Client: The target is a DUF5710 domain-containing protein from unclassified Gammaproteobacteria, possibly just one domain: MEVTKTLLAGKSGTKRYLREYGDNLYCVRYRQDKEKGKRYTTVELIVDEGQLFKGYYQEVHGPHPTQNVNLQIEFSEFELRDRVKAAGARWDKAKKLWELPFYKVKKLGLESRMVNNNPKIHG

The starting antibody Fv is: VH: QVQLKESGPGLVAPSQSLSITCTVSGFSRTRTTRNWVRQPPEKGLEWLGMIFSNGIEFYNSALKSRLSITKDNSKSQVFLKMNSLQTDDTARYYCAMSVFLNIIDYWGQGTLVTVSA VL: NIMMTQSPSSLAVSAGEKVTMSCKSSQSVLGDFPRKQYLAWYQQKPGQSPKLLIYWASTRASGVPDRFTGSGSGTDFTLTINSVQTEDLAVYYCHQYLEDHTFGGGTKLEIK

Modelled complex:
Amino acid sequence: MEVTKTLLAGKSGTKRYLREYGDNLYCVRYRQDKEKGKRYTTVELIVDEGQLFKGYYQEVHGPHPTQNVNLQIEFSEFELRDRVKAAGARWDKAKKLWELPFYKVKKLGLESRMVNNNPKIHG
Amino acid sequence: QVQLKESGPGLVAPSQSLSITCTVSGFSRTRTTRNWVRQPPEKGLEWLGMIFSNGIEFYNSALKSRLSITKDNSKSQVFLKMNSLQTDDTARYYCAMSVFLNIIDYWGQGTLVTVSA
Amino acid sequence: NIMMTQSPSSLAVSAGEKVTMSCKSSQSVLGDFPRKQYLAWYQQKPGQSPKLLIYWASTRASGVPDRFTGSGSGTDFTLTINSVQTEDLAVYYCHQYLEDHTFGGGTKLEIK
Repeated sequence: MEVTKTLLAGKSGTKRYLREYGDNLYCVRYRQDKEKGKRYTTVELIVDEGQLFKGYYQEVHGPHPTQNVNLQIEFSEFELRDRVKAAGARWDKAKKLWELPFYKVKKLGLESRMVNNNPKIHG
Repeated sequence: QVQLKESGPGLVAPSQSLSITCTVSGFSRTRTTRNWVRQPPEKGLEWLGMIFSNGIEFYNSALKSRLSITKDNSKSQVFLKMNSLQTDDTARYYCAMSVFLNIIDYWGQGTLVTVSA
Repeated sequence: NIMMTQSPSSLAVSAGEKVTMSCKSSQSVLGDFPRKQYLAWYQQKPGQSPKLLIYWASTRASGVPDRFTGSGSGTDFTLTINSVQTEDLAVYYCHQYLEDHTFGGGTKLEIK
């Protein structure tokens, strides 16, 4: 079957297919079989998603925006502690570190305070 | 341990606008559809709209003129804006997520929005 | 719009009894590919968020007990609870997801 047209999900004409197949729709293809005199509409769905290798995302992009990361804040740094508390940071008593989602850490400019999240070292 | 967390204003005066933020955590897939669903006290569920990962939006046709759904992928956040609130817009507002087809299979706890003078 | 109508609006039964509740759609919810009924059932216990029970009319979601059974096709669908447990106290919603999303009005299940 020869492909005569391909519409990537999101292009004009794909809304009805998004409603039926959901966000895993990759594309809609129109096809012909001239020997049989038939036309077809086919869809391609993403059925699995993963990293190119284990740890790829972390090595290329760093933490996911919603991933909780750990911050080192000294006891004497009262203003900084108050700022992270106001942003919704949670104190982890076992690790002695503050937890906050990565996107908030970036918003506050505190990437240099991030530490390895290795619980075997602390507990 | 996917979590959806809604953050909203709690109390809103009539004729004002509602803004609610939904943040998703503990989930690594990139193709998800975010839905907004509300439930008035002691009443049923009403779908408000959805936004696809590619930014395409769908709305409940009865409410479309008052609704706007936007997203910020860098923060894993989706936003609901609803204009011209009235007392019958008092409801618990849920953020919900579709990962497989358009089945809504992950729900936040919801945030109560009360519209009163 | 596809409208969803549930009946009855409420019912009360003793633990161990069989319960059947109905959901009707204003038009077919049969999809093309997959060729399945785009119909789901949700359980909402008091003070909780909805929980997916069944999708594709008859497929149980992960972790849903065998006593929950969905059936039907076209426009007529049924949720059956074969031996009701006390923890099944909830409102049950049917839901179509073929064209956007529409929920039924709910069936409230009480345990005597």

Where is the site?

Consultant: It centers on the target's helix and loop from Lys15 to Tyr26, with neighbors including Ala9, Gly10, Ile46 and Glu49. Antibody residues are marked HC or LC for heavy or light chain, each numbered sequentially; unmarked residues are the target's. All structures and outcomes here are model predictions, unverified by experiment.

Client: What does HC leucine 101 to histidine do?

Consultant: The starting antibody has no reliable pose, so HC Leu101, in CDR-H3, has no assignable contacts. The mutant ranks about the same. Its placement is equally uncertain, and the parent sequence stays.

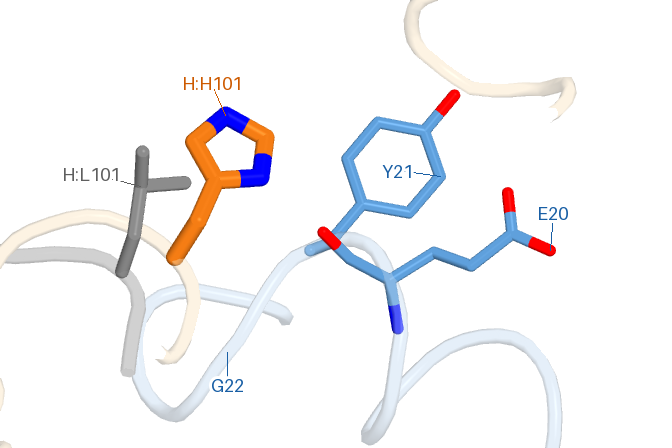
HC leucine 101 to histidine near Glu20, Tyr21 and Gly22, with the old side chain gray, the new orange and the target blue. The close-ups each come from a single predicted structure, whose polar contacts are dashed; the discussion ignores those that don't recur across predictions.

Client: And HC threonine 32 to serine?

Consultant: This CDR-H1 residue also lacks assignable contacts. The mutant ranks better and becomes the parent sequence. A pose emerges, with the HC Ser32 backbone hydrogen-bonding to Asp23. Removing a methyl group may let the loop settle there.

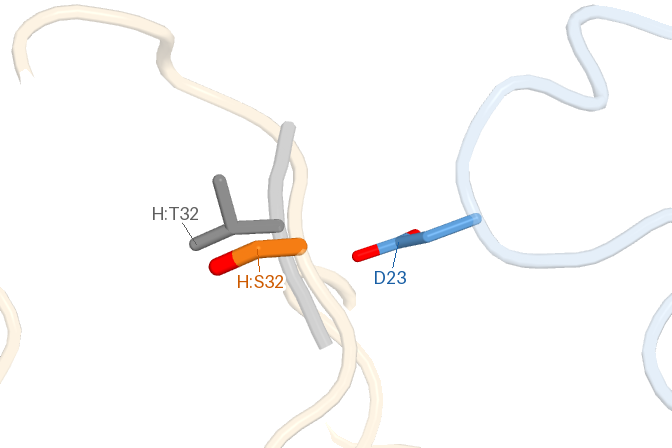
HC threonine 32 to serine beside Asp23.

Client: What about HC arginine 29 to asparagine with LC phenylalanine 33 to tryptophan?

Consultant: HC Arg29 grazes Asn24 and Glu49, while LC Phe33, in CDR-L1, rests against Tyr21 and hydrogen-bonds to it through its backbone. Computed binding goes down. The pose becomes uncertain; lost charge or a bulkier ring could be responsible, but neither mutation is isolated.

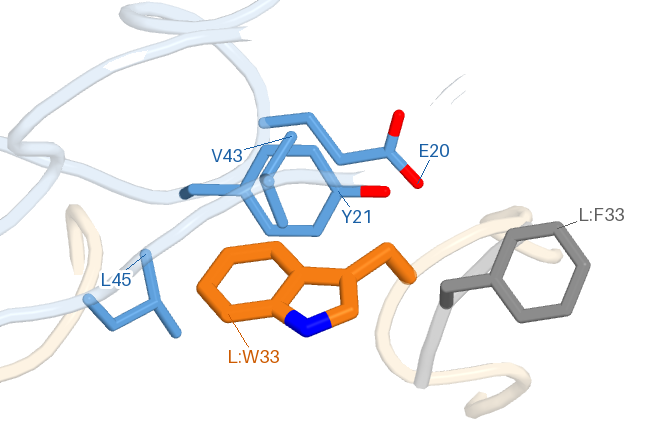
LC phenylalanine 33 to tryptophan, overlaid on the parent's pose near Glu20 and Tyr21.

Client: Suppose we change LC aspartate 100 to arginine?

Consultant: LC Asp100, in CDR-L3, forms a salt bridge with Arg19. The mutant is predicted to bind more weakly. No dependable pose remains, probably because attraction becomes repulsion between two arginines.

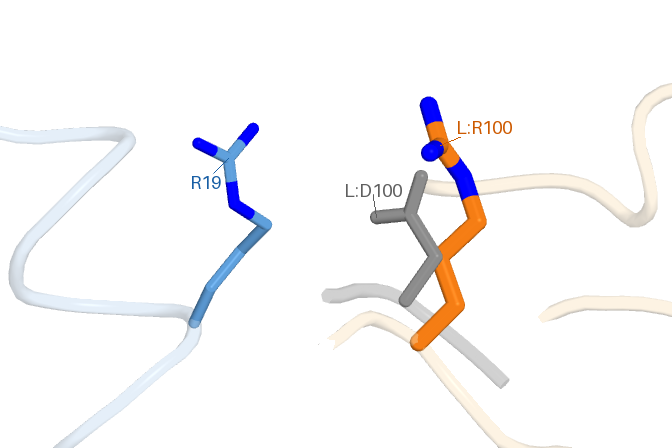
LC aspartate 100 to arginine beside Arg19.

Client: How does HC isoleucine 56 to tyrosine fare?

Consultant: HC Ile56, in CDR-H2, nestles against Gly10, Lys15 and Leu18. This mutant ranks worse. The model cannot place it confidently; a long aromatic side chain may not fit where a compact aliphatic one does.

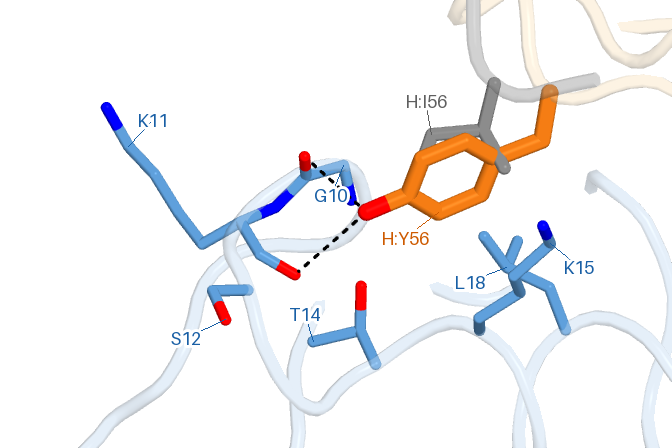
HC isoleucine 56 to tyrosine near Gly10, Lys15 and Leu18.

Client: And LC tyrosine 97 to arginine?

Consultant: LC Tyr97 only brushes Arg19. The mutation is predicted to impair binding. The pose loses definition, perhaps because another positive charge is unwelcome near Arg19, or because the ring supports CDR-L3.

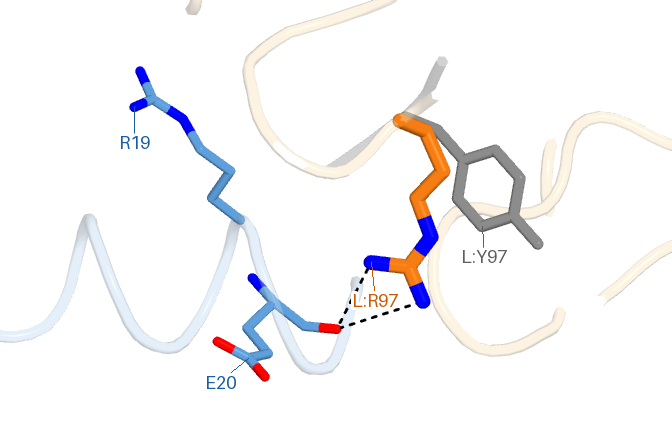
LC tyrosine 97 to arginine near Arg19 and Glu20.

Client: What happens with HC phenylalanine 58 to glycine?

Consultant: HC Phe58 lies against Lys15 and Arg19. Computed binding goes down sharply. There is no reliable pose afterward. An aromatic face suits those long, positively charged side chains, and glycine presumably leaves them uncovered.

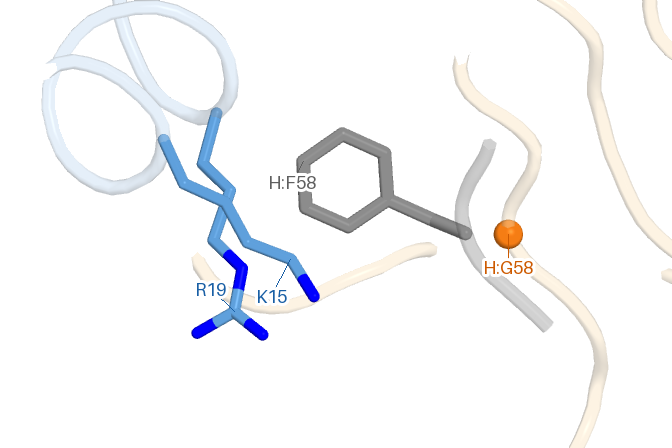
HC phenylalanine 58 to glycine beside Lys15 and Arg19.

Client: And HC phenylalanine 52 to isoleucine?

Consultant: HC Phe52 covers Leu18, Gly22 and Asp23. The mutant ranks worse. Its placement is unclear, but a branched side chain probably cannot match a flat ring over the surface that Gly22 leaves open.

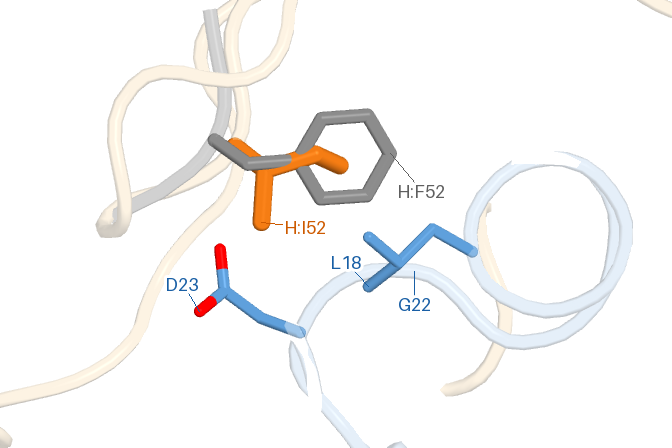
HC phenylalanine 52 to isoleucine near Leu18, Gly22 and Asp23.

Client: What about HC asparagine 54 to methionine?

Consultant: HC Asn54 makes glancing contact with Ala9, Gly10, Leu18 and Asp23. The mutant is predicted to bind more tightly and becomes the parent sequence. HC Met54 packs against Ala9, Gly10 and Leu18, a nonpolar patch that likely suits it better than an amide. Meanwhile HC Ser76 loses its packing with Thr66, and LC Phe33 with Tyr21.

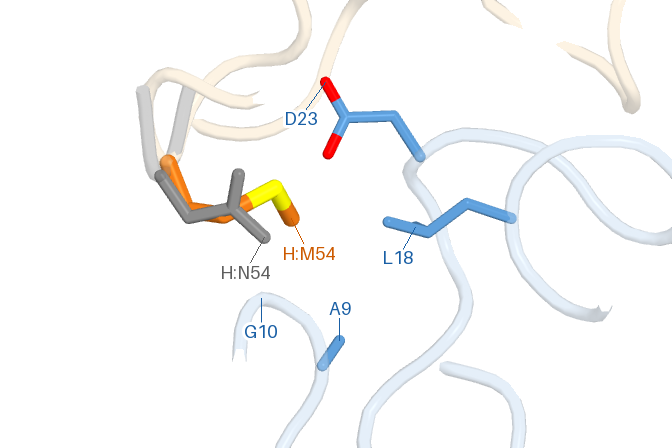
HC asparagine 54 to methionine near Ala9, Gly10, Leu18 and Asp23.

Client: And LC aspartate 32 to lysine?

Consultant: The LC Asp32 backbone hydrogen-bonds to Glu20, bringing two negative charges close. Computed binding goes up, so this mutation is carried forward. LC Lys32 keeps the backbone bond without forming a salt bridge, suggesting that the gain comes from relieving repulsion.

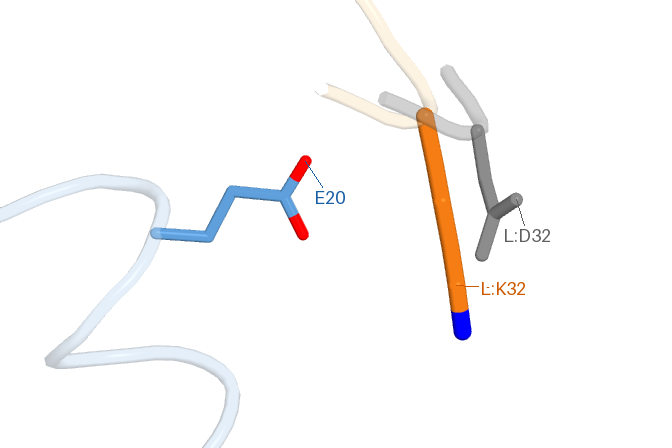
LC aspartate 32 to lysine beside Glu20.

Client: How about HC threonine 33 to isoleucine with HC phenylalanine 58 to threonine?

Consultant: HC Thr33 skims Asp23, and HC Phe58 leans on Lys15 and Arg19. The pair ranks far worse. No convincing pose survives. Losing the ring could explain it, as with glycine earlier, though HC Ile33 may contribute.

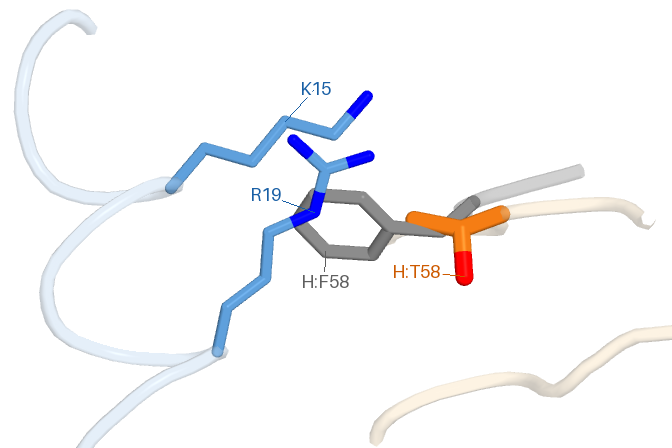
HC phenylalanine 58 to threonine beside Lys15 and Arg19.

Client: What does HC serine 53 to alanine do?

Consultant: HC Ser53 hydrogen-bonds to Asp23 through both backbone and hydroxyl. The mutant is predicted to bind more weakly. HC Ala53 keeps only the backbone bond, and HC Ser32 loses its own bond to Asp23, so the hydroxyl seems to secure a small network.

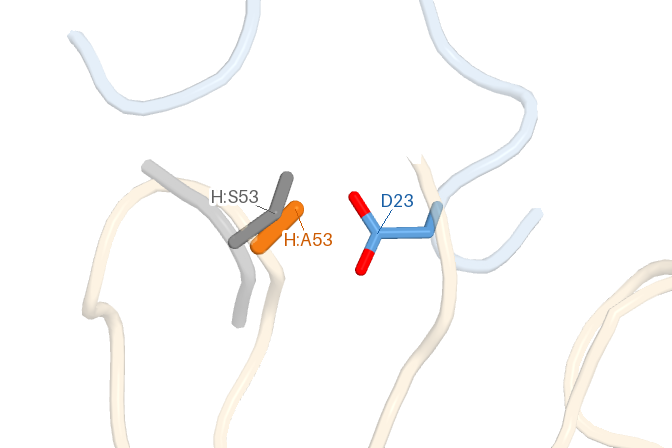
HC serine 53 to alanine beside Asp23.

Client: And HC leucine 101 to phenylalanine with LC proline 34 to threonine?

Consultant: HC Leu101 now sits against Tyr21, while LC Pro34 has no lasting target contact. Together the mutations are predicted to improve binding, and both enter the parent sequence.

HC Phe101 packs against Glu20 and Tyr21. LC Thr34 touches Tyr21 and makes a backbone hydrogen bond to Glu20, perhaps using the amide hydrogen that proline lacks. LC Phe33 loses its backbone bond to Tyr21 but gains packing with Arg16 and Tyr17, and HC Arg29 settles against Glu49. Neither mutation can be credited alone.

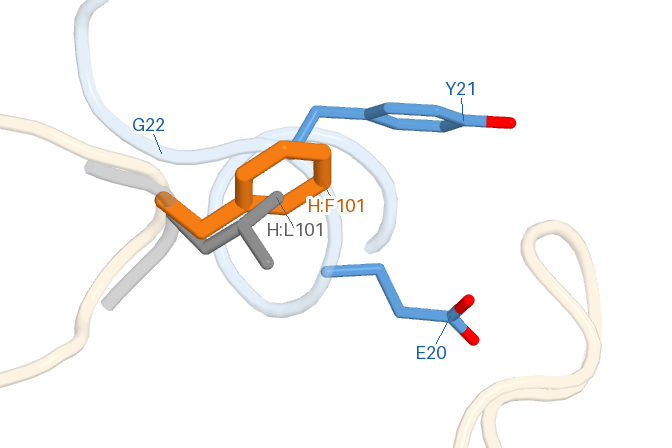
HC leucine 101 to phenylalanine near Glu20, Tyr21 and Gly22.

Client: What about HC aspartate 105 to glutamate?

Consultant: HC Asp105, in CDR-H3, has no persistent contact with the target. Computed binding is essentially unchanged, and the parent sequence stays. HC Glu105 keeps the charge and also stays clear. Elsewhere HC Gln77 gains a hydrogen bond to Tyr103, without evident benefit.

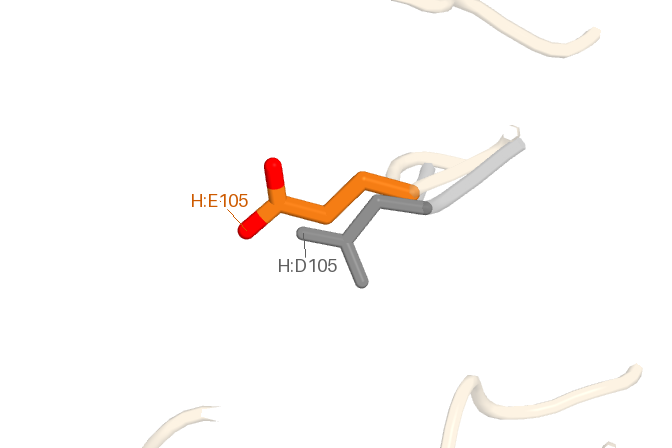
HC aspartate 105 to glutamate, with no target residue close enough to draw.

Client: And HC phenylalanine 52 to leucine?

Consultant: The ring still spans Leu18, Gly22 and Asp23. The mutant ranks worse. HC Leu52 touches the same residues, but its surroundings shift: HC Thr33 gains hydrogen bonds to Asp23, and HC Glu57 one to Lys15. HC Ser32 loses Asp23, HC Thr30 loses packing with Glu49, and HC Met54 with Gly10. The ring's shape may keep these loops seated.

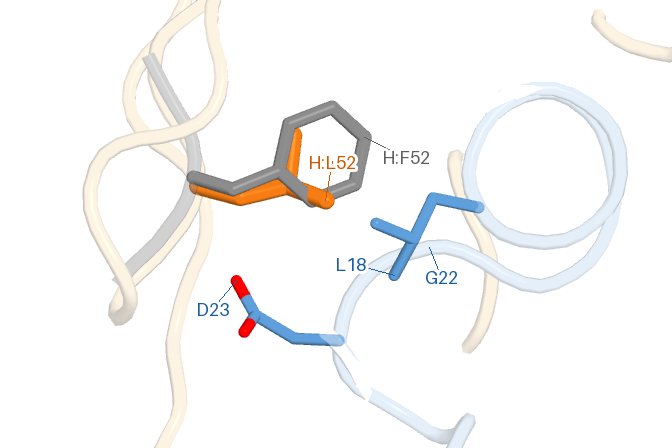
HC phenylalanine 52 to leucine near Leu18, Gly22 and Asp23.

Client: What of HC phenylalanine 52 to valine?

Consultant: It replaces the same ring over Leu18, Gly22 and Asp23. This mutant is predicted to bind far more weakly. HC Val52 only grazes Asp23, and the neighbors shift as with leucine. Valine is probably too short to cover the patch.

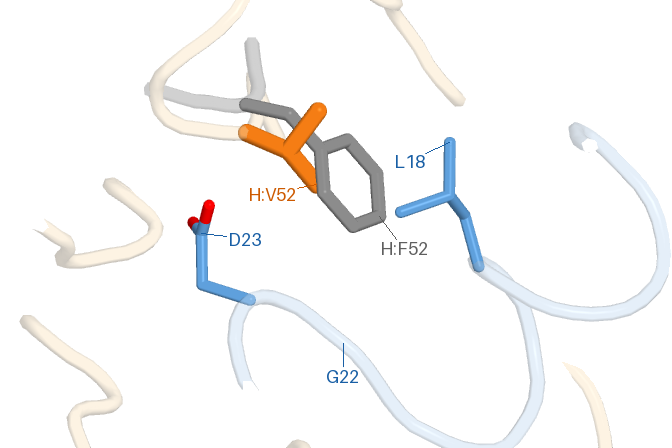
HC phenylalanine 52 to valine near Leu18, Gly22 and Asp23.

Client: And HC phenylalanine 101 to histidine?

Consultant: HC Phe101 presses against Glu20 and Tyr21. The mutant ranks about level with the parent sequence, which is retained. HC His101 still packs on Tyr21 and hydrogen-bonds to the Glu20 backbone, while LC Thr34 adds a hydrogen bond to Glu20. Polar contacts may offset the lost packing.

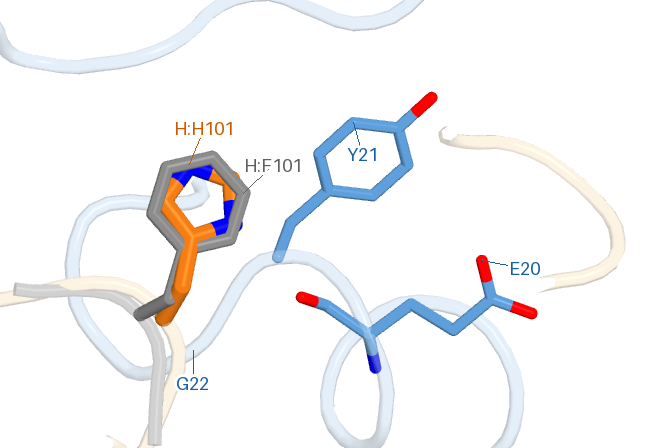
HC phenylalanine 101 to histidine near Glu20, Tyr21 and Gly22.

Client: Which design is best overall?

Consultant: The one carrying HC Ser32, HC Met54, HC Phe101, LC Lys32 and LC Thr34. It ranks far better than the start, with moderate confidence in its predicted interface. Its sequence is: VH: QVQLKESGPGLVAPSQSLSITCTVSGFSRTRSTRNWVRQPPEKGLEWLGMIFSMGIEFYNSALKSRLSITKDNSKSQVFLKMNSLQTDDTARYYCAMSVFFNIIDYWGQGTLVTVSA VL: NIMMTQSPSSLAVSAGEKVTMSCKSSQSVLGKFTRKQYLAWYQQKPGQSPKLLIYWASTRASGVPDRFTGSGSGTDFTLTINSVQTEDLAVYYCHQYLEDHTFGGGTKLEIK

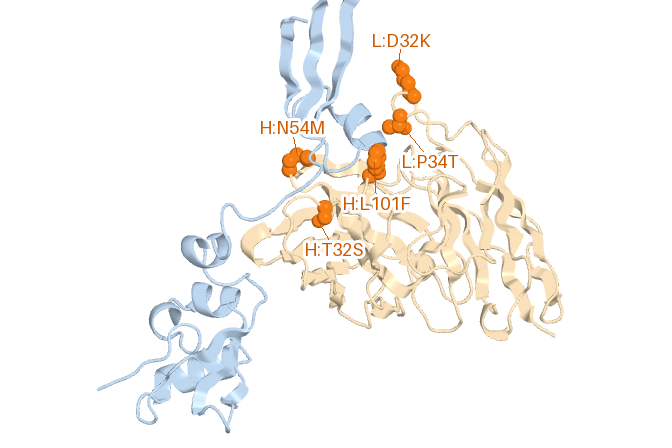
The final complex, with the target pale blue, the antibody pale orange and side chains that differ from the start as orange spheres.

Client: So what does this target want from a binder?

Consultant: The predictions favor aromatic rings at HC 52, over Leu18 and Gly22, and at HC 58, against Lys15 and Arg19. Beside them, they favor methionine at HC 54 and a compact aliphatic residue at HC 56.

Asp23 is best served by hydrogen bonds from serines at HC 32 and HC 53, and Arg19 by an acid at LC 100. Around Glu20 and Tyr21, the modelled interface uses backbone bonds from LC Lys32, LC Phe33 and LC Thr34, plus either phenylalanine or histidine at HC 101. HC Thr30 and HC Arg31 add hydrogen bonds to Glu49 and the loop around Asp23, though neither is varied.

The predictions argue against replacing the rings at HC 52 and HC 58 with smaller side chains, putting tyrosine at HC 56, removing the HC 53 hydroxyl, or placing like charges beside Arg19 or Glu20.